Side-chain substitutions in a nanobody designed against a DsrH/TusB family protein

The target was a DsrH/TusB family sulfur metabolism protein from Thalassolituus.

Target sequence: MTIHMLFSANQQTLSEASAMLKDKDTLLLVGNGCYLAEQVKHSNSLALSQDMAARGQTNTTIKLISDSEWVELVASSDQVISWLD

Starting nanobody, numbered sequentially like the target: EVQLVESGGGLVQPGGSLRLSCAASGSISSIFLQAWYRQAPGKGRELVAGILGEDGTSYADSVKGRFTISRDNAKNTLYLQMNSLRPEDTAVYYCAFLVDDNGKGVFRYYWGQGTLVTVSS

Folding the sequences together gives this model.
Amino acid sequence: MTIHMLFSANQQTLSEASAMLKDKDTLLLVGNGCYLAEQVKHSNSLALSQDMAARGQTNTTIKLISDSEWVELVASSDQVISWLD
Amino acid sequence: EVQLVESGGGLVQPGGSLRLSCAASGSISSIFLQAWYRQAPGKGRELVAGILGEDGTSYADSVKGRFTISRDNAKNTLYLQMNSLRPEDTAVYYCAFLVDDNGKGVFRYYWGQGTLVTVSS
């Protein structure tokens, strides 16, 4: 299972990451990626709760995880791909 | 290439303490995760403690309050202070770093060979 971390608010970057996602992969919104929370369609999608709150993203249905849950998620994965602008 | 070497394991009585070290060498652009795992005989490898970036720290419930993870970024060295050791802490302890060694945003795991900790009365 690969974790794809989206750091970018750029919709083209989200499209590129989405094209590489496999069904069992996780998409994690981090930092400015949280601005795209309502545009995410991948079923296995998460966002960091602190980063969502810091950007006023409180009206979303995406599942939130804490920083400690982020550590555990990364530690259980096979690899991580970060998506930057 | 990154190489990790653990040290500090050994035989200790219940209630004792050990400090594990994990020294990284080689070409390192950035480190995303530094973690200790352990594997007891006949069990899977489990996360003991991890540090992600500047802010993220996690401990397995079984070690909270007894173990402390720390690091020295100038030396690329990870530590695990283990206090109040119990027989159930007996395992091979592995360090792992998740590293981007070329700056392109793909992070790969590098593992040490492990150090044995035996807690026996």

All structures and effects on binding described here were a prediction model's presumably reasonable guesses, and none was measured.

The first candidate changed phenylalanine 107 to valine in the nanobody's CDR3 and was predicted to weaken binding greatly relative to the starting design, which remained the reference. Phe107 had rested against target Val80 and shared a backbone hydrogen bond with it. With valine, no reliable complex was modelled. Since valine can make the same backbone bond, the loss of the large ring was the likelier cause.

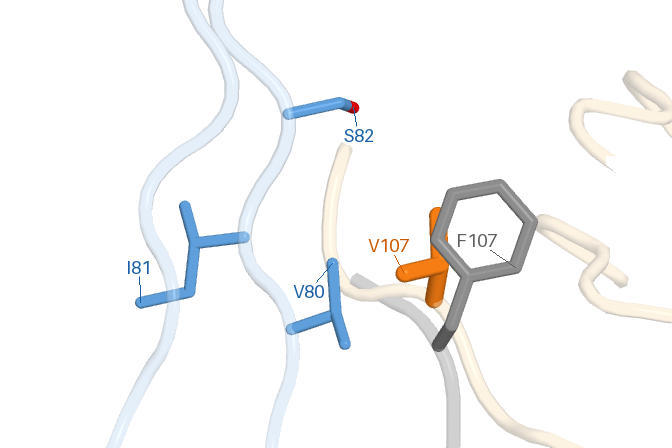
Phenylalanine 107 to valine near target Val80, Ile81 and Ser82, with the old side chain gray, the new one orange and target residues blue. Only one of the repeated predictions is pictured each time, with dashes for its possible hydrogen bonds; the description keeps to bonds found in a majority of the models.

Changing leucine 98 to lysine and glycine 105 to asparagine, both in CDR3, was expected to help, and this candidate became the reference. Lys98 kept the leucine's contact with target Val80, reached Val74 and hydrogen-bonded to the backbone of Ser77 and Asp78. Lysine suits such a site because its hydrocarbon stem can lie along nonpolar residues while its amino group reaches backbone oxygens. Asn105 retained the backbone pairing with target Ser82 and also lay against that residue. Meanwhile, the nanobody's Tyr109 lost its contacts with target Val74 and Asp78. The gain could not be assigned to either substitution alone.

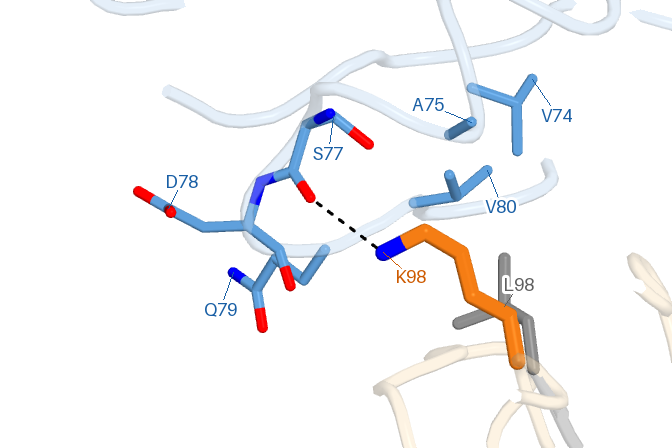
Leucine 98 to lysine, with target Val74, Ala75 and Ser77 through Val80.

Substitution of lysine 98 to tyrosine came out far behind in the prediction. The lysine's bonds to the backbone of target Ser77 and Asp78 gave way to an uncertain binding mode. A rigid ring probably could not fit a space that had accepted the more flexible leucine and lysine.

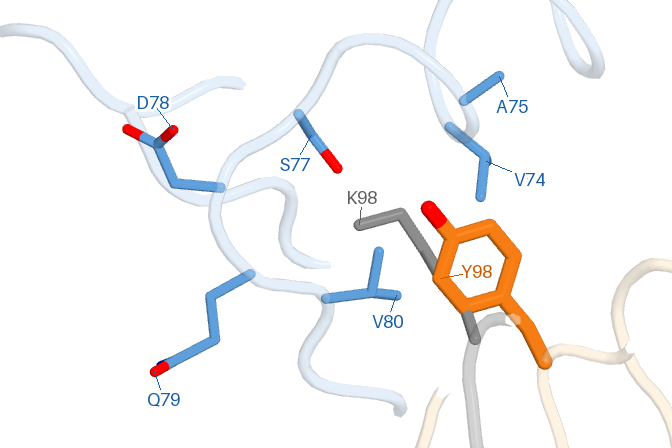
Lysine 98 to tyrosine, with target Val74, Ala75 and Ser77 through Val80.

The change of tyrosine 109 to proline, also in CDR3, was predicted to strengthen binding greatly and was carried forward. In the reference, the tyrosine had touched target Ala75 and bonded to its backbone, whereas proline only grazed Asp78. At the same time, the nanobody's Lys98 exchanged its hydrogen bond to the target's Asp78 backbone for one to that of Val74. The benefit therefore seemed indirect: proline may have stiffened the loop or left the lysine room to settle.

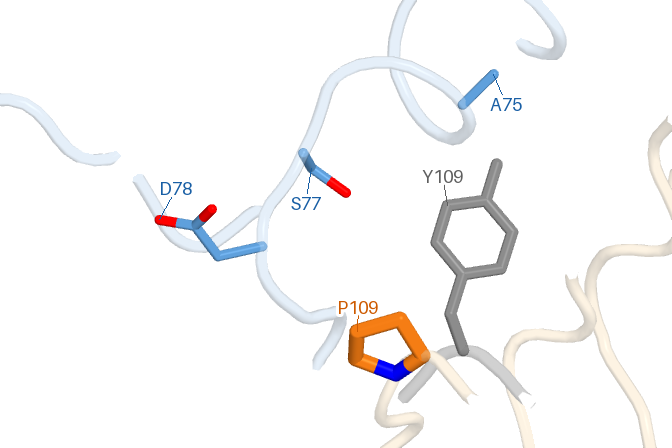
Tyrosine 109 to proline beside target Ala75, Ser77 and Asp78.

In CDR2, leucine 52 to arginine was expected to hurt badly. Leu52 had covered Trp70, Val71 and Val74 on a target helix, and with arginine the nanobody could not be placed with confidence. Losing a well-fitted hydrophobic side chain, and bringing a charge onto this nonpolar patch, plausibly accounted for the result.

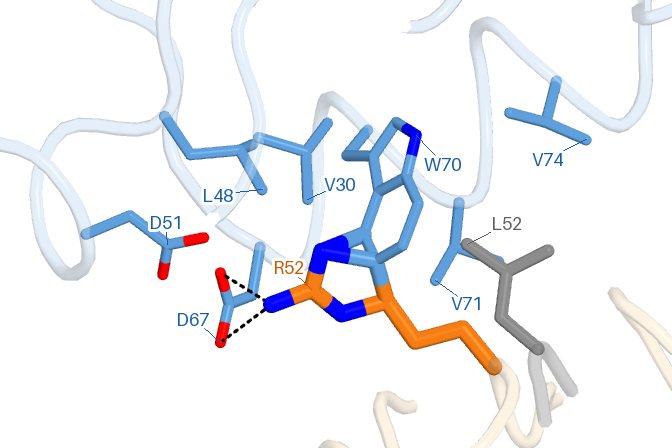
Leucine 52 to arginine among target residues including Asp67, Trp70, Val71 and Val74.

A candidate combining glycine 50 to asparagine with leucine 52 to proline was predicted to be very harmful. No dependable complex emerged. Gly50 had only brushed target Val71, so asparagine may have crowded the helix, while proline may have distorted CDR2 and uncovered the patch that Leu52 had occupied. Either could have sufficed.

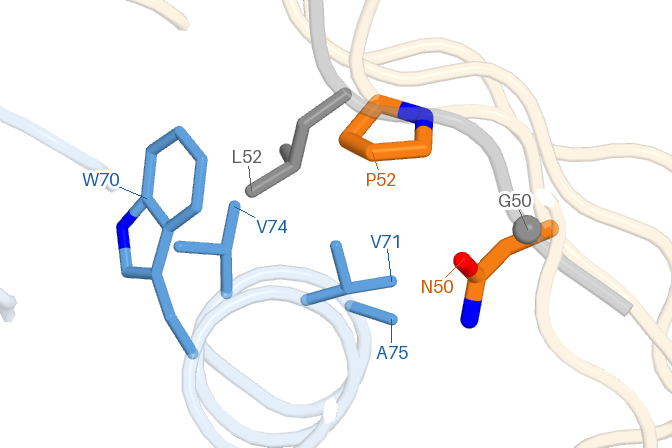
Glycine 50 to asparagine and leucine 52 to proline, facing target Trp70, Val71, Val74 and Ala75.

Leucine 33 to asparagine in CDR1, paired with phenylalanine 107 to methionine, fell far behind the reference in the prediction. Leu33 had lain against target Val74 and Ala75, which offer no side-chain partners for an amide, and methionine lacked the flat ring that had met Val80. The binding mode was left unresolved, as were the separate effects of the substitutions.

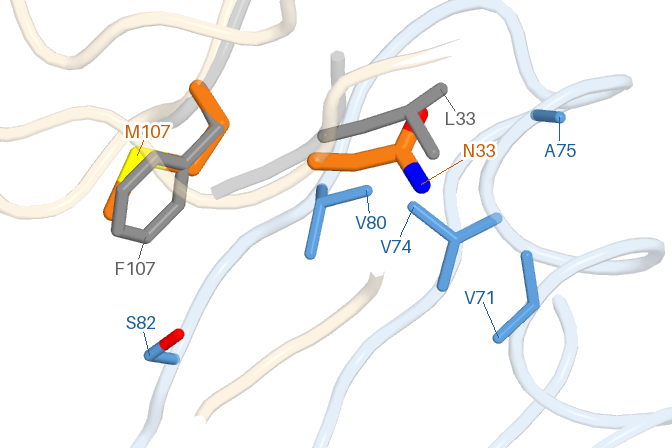
Leucine 33 to asparagine and phenylalanine 107 to methionine, with target Val71, Val74, Ala75, Val80 and Ser82.

Changing serine 58 to lysine in CDR2 was predicted to weaken binding sharply. Like the serine, the lysine contacted target Ser68 and Val71, and it replaced the hydrogen bond to Glu72 with a salt bridge. These contacts did not explain the loss. An exposed salt bridge may simply have repaid too little of the cost of ordering and partly desolvating a long side chain.

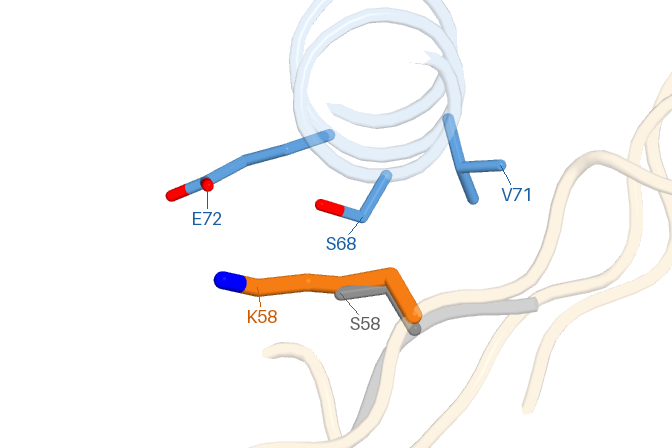
Serine 58 to lysine beside target Ser68, Val71 and Glu72.

For phenylalanine 107 to arginine, the prediction was a large loss of binding. The contact with target Val80 gave way to a complex too uncertain to interpret. Arginine is large, but its charged end was presumably a poor substitute for an aromatic ring beside a valine.

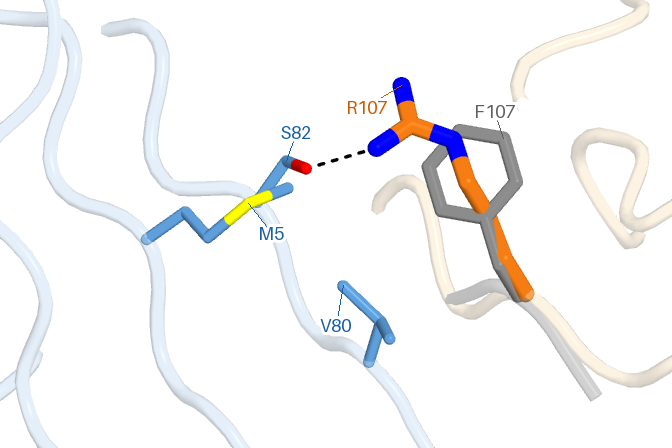
Phenylalanine 107 to arginine near target Met5, Val80 and Ser82.

Glycine 50 to glutamate together with lysine 98 to leucine was expected to hurt severely. The model found no settled placement. Leucine could not reproduce the lysine's bonds to the backbone of target Val74 and Ser77, although the starting design had accommodated it. Glutamate, for its part, may have forced bulk and charge against target Val71.

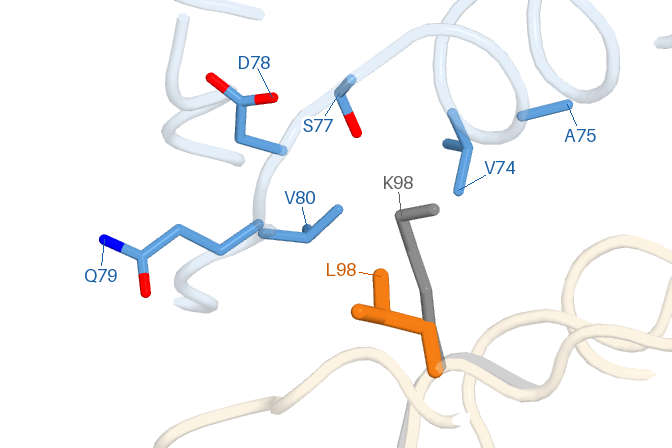
Lysine 98 to leucine, laid onto the reference pose, with target Val74, Ala75 and Ser77 through Val80.

The pairing of threonine 57 to tryptophan in CDR2 with phenylalanine 107 to asparagine came out far behind in the prediction. Thr57 had made only marginal contact with target Ser68 and Val71, and no trustworthy complex showed where tryptophan would go. Removing the ring beside target Val80 might alone have explained the outcome, so little could be concluded about position 57.

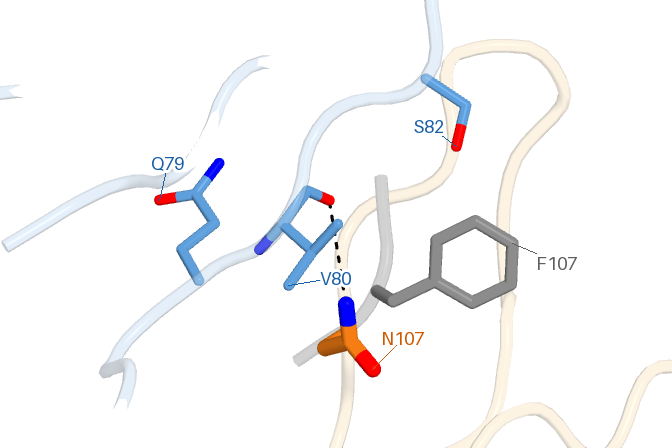
Phenylalanine 107 to asparagine near target Gln79, Val80 and Ser82.

Substitution of proline 109 to threonine was predicted to be strongly harmful. Threonine turned the proline's light contact with target Asp78 into a hydrogen bond to its backbone, but the nanobody's Lys98 lost its bond to target Val74. That bond had also been absent with Tyr109, suggesting that position 109 mattered mainly through its influence on the lysine.

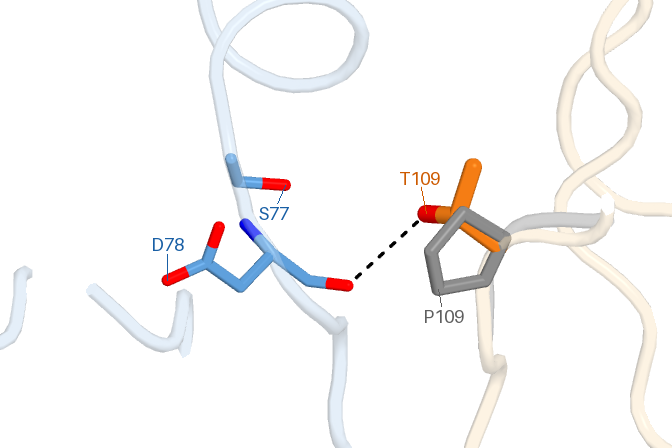
Proline 109 to threonine beside target Ser77 and Asp78.

Changing glycine 56 to isoleucine in CDR2 came out ahead in the prediction and gave a new reference. Where glycine had scarcely reached target Val71, isoleucine lay against Asp67, Trp70 and Val71. It probably extended the hydrophobic cover that the nanobody's Leu52 gave this helix. Elsewhere, the nanobody's Lys98 gained close contact with target Ser77.

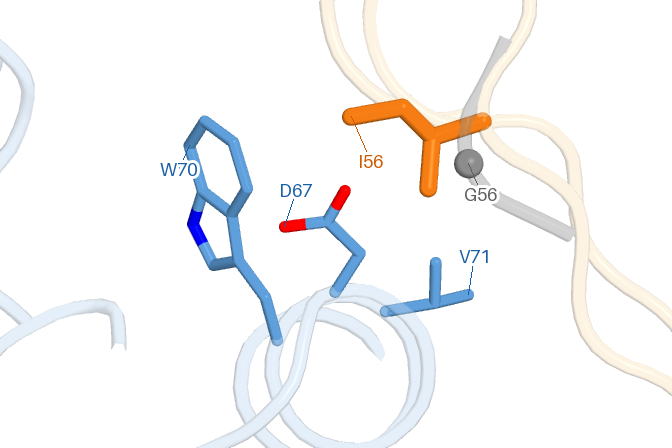
Glycine 56 to isoleucine, facing target Asp67, Trp70 and Val71.

Phenylalanine 107 to tyrosine was predicted to be harmless but no improvement, so phenylalanine was kept. Tyrosine preserved both the backbone bond and the packing with target Val80. Set against the other replacements at this position, it suggested that the aromatic ring was the essential feature.

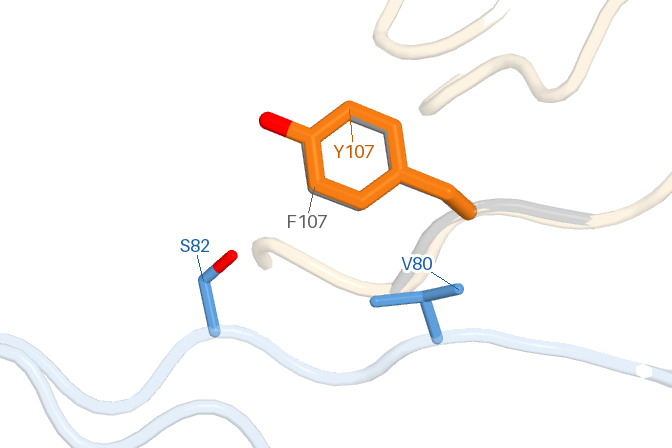
Phenylalanine 107 to tyrosine beside target Val80 and Ser82.

The combination of isoleucine 56 to tryptophan and, in CDR3, arginine 108 to glutamine was expected to hurt. Tryptophan still touched target Asp67 but lost Trp70 and Val71, perhaps being too bulky to nestle between them. Gln108 lay against target Gln79 and hydrogen-bonded to it, where arginine had made only slight contact. The lost hydrophobic packing seemed the likelier cause, although neither substitution was tested alone.

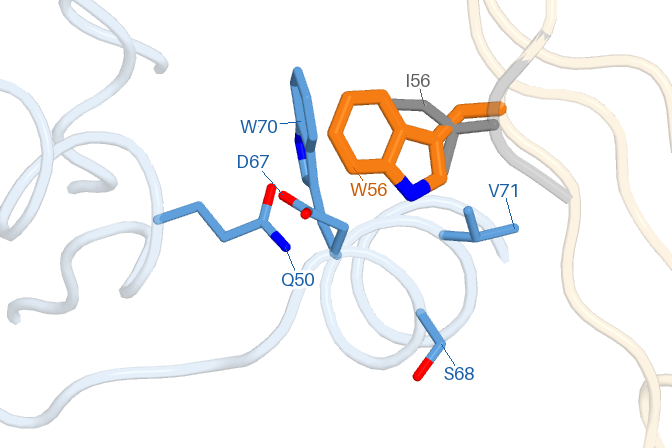
Isoleucine 56 to tryptophan, with target Gln50, Asp67, Ser68, Trp70 and Val71.

Asparagine 105 to glycine with arginine 108 to threonine was predicted to weaken binding. Glycine kept the backbone bond to target Ser82 without the asparagine's packing, and Thr108 merely skimmed target Asp78 and Gln79. The nanobody's Lys98 and Pro109 also lost contact area with target Ser77 and Asp78, respectively, suggesting a general loosening of CDR3.

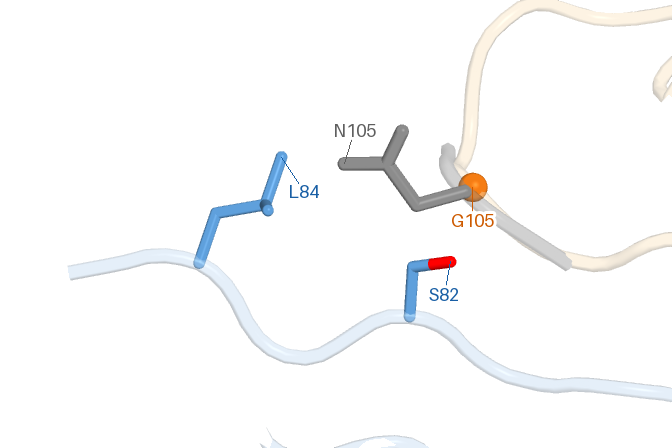
Asparagine 105 to glycine near target Ser82 and Leu84.

A candidate with glycine 50 to serine and asparagine 105 to glycine came out behind in the prediction. Packing against target Ser82 was again lost, and Ser50 hardly touched target Val71. In the framework, Tyr37 lost its packing against target Ala75, and Leu47 against Glu72 and Ala75. Even a small side chain at position 50 may have pushed the helix away, though its effect was not isolated.

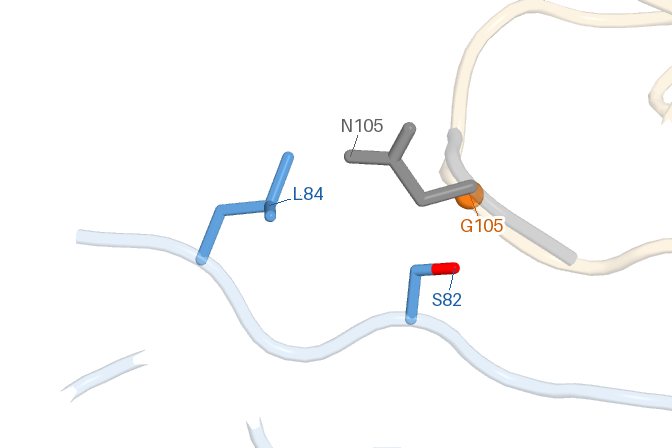
Asparagine 105 to glycine, shown with target Ser82 and Leu84.

Phenylalanine 32 to leucine in CDR1, together with aspartate 101 to threonine in CDR3, was predicted to be helpful and was retained. Leucine kept the contacts with target Met5, Val74 and Val80 but gave up Trp70. Neither residue at position 101 touched the target consistently. The nanobody's Arg108 came to lie against target Gln79, while Pro109 drew away from Asp78. The contacts offered no clear explanation, though a better fit of leucine or the removal of a negative charge could have contributed.

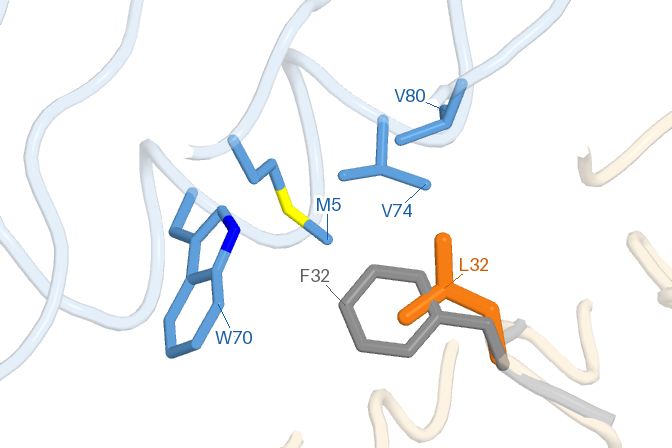
Phenylalanine 32 to leucine among target Met5, Trp70, Val74 and Val80.

This last candidate was the best overall, with a confidently modelled interface and predicted binding far stronger than that of the starting design. It carried the substitutions Leu32, Ile56, Lys98, Thr101, Asn105 and Pro109.

Final sequence: EVQLVESGGGLVQPGGSLRLSCAASGSISSILLQAWYRQAPGKGRELVAGILGEDITSYADSVKGRFTISRDNAKNTLYLQMNSLRPEDTAVYYCAFKVDTNGKNVFRPYWGQGTLVTVSS

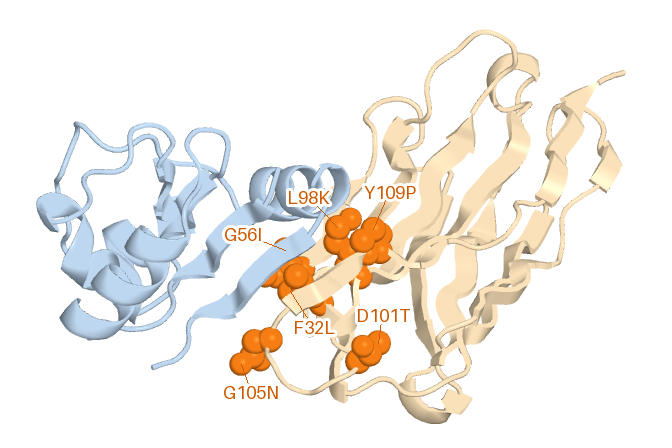
The final complex, with the target pale blue, the nanobody pale orange and side chains that differ from the start as orange spheres.

Overall, the predictions favored hydrophobic side chains of moderate size over the target's helix. Nanobody Leu52 and Ile56 covered target Trp70 and Val71, while Leu32 and Leu33 gathered around target Val74. Framework Tyr37 and Leu47 held target Ala75, and the small Ser58 bonded to target Glu72. Along the target strand from Gln79 to Ser82, the predictions favored backbone pairing by CDR3, with an aromatic ring at nanobody position 107 against target Val80 and probably asparagine at 105 against Ser82. Between helix and strand, they favored a flexible Lys98 bonding to the backbone of target Val74 and Ser77, apparently assisted by Pro109.

The predictions disfavored nonaromatic residues at nanobody position 107, arginine at 52, tyrosine at 98 and lysine at 58. On the weaker evidence of paired substitutions, they also disfavored any side chain tried at 50, asparagine at 33 and tryptophan at 56. A new hydrogen bond or salt bridge did not by itself improve predicted binding, and the favored designs added contacts while preserving the hydrophobic fit and backbone pairing.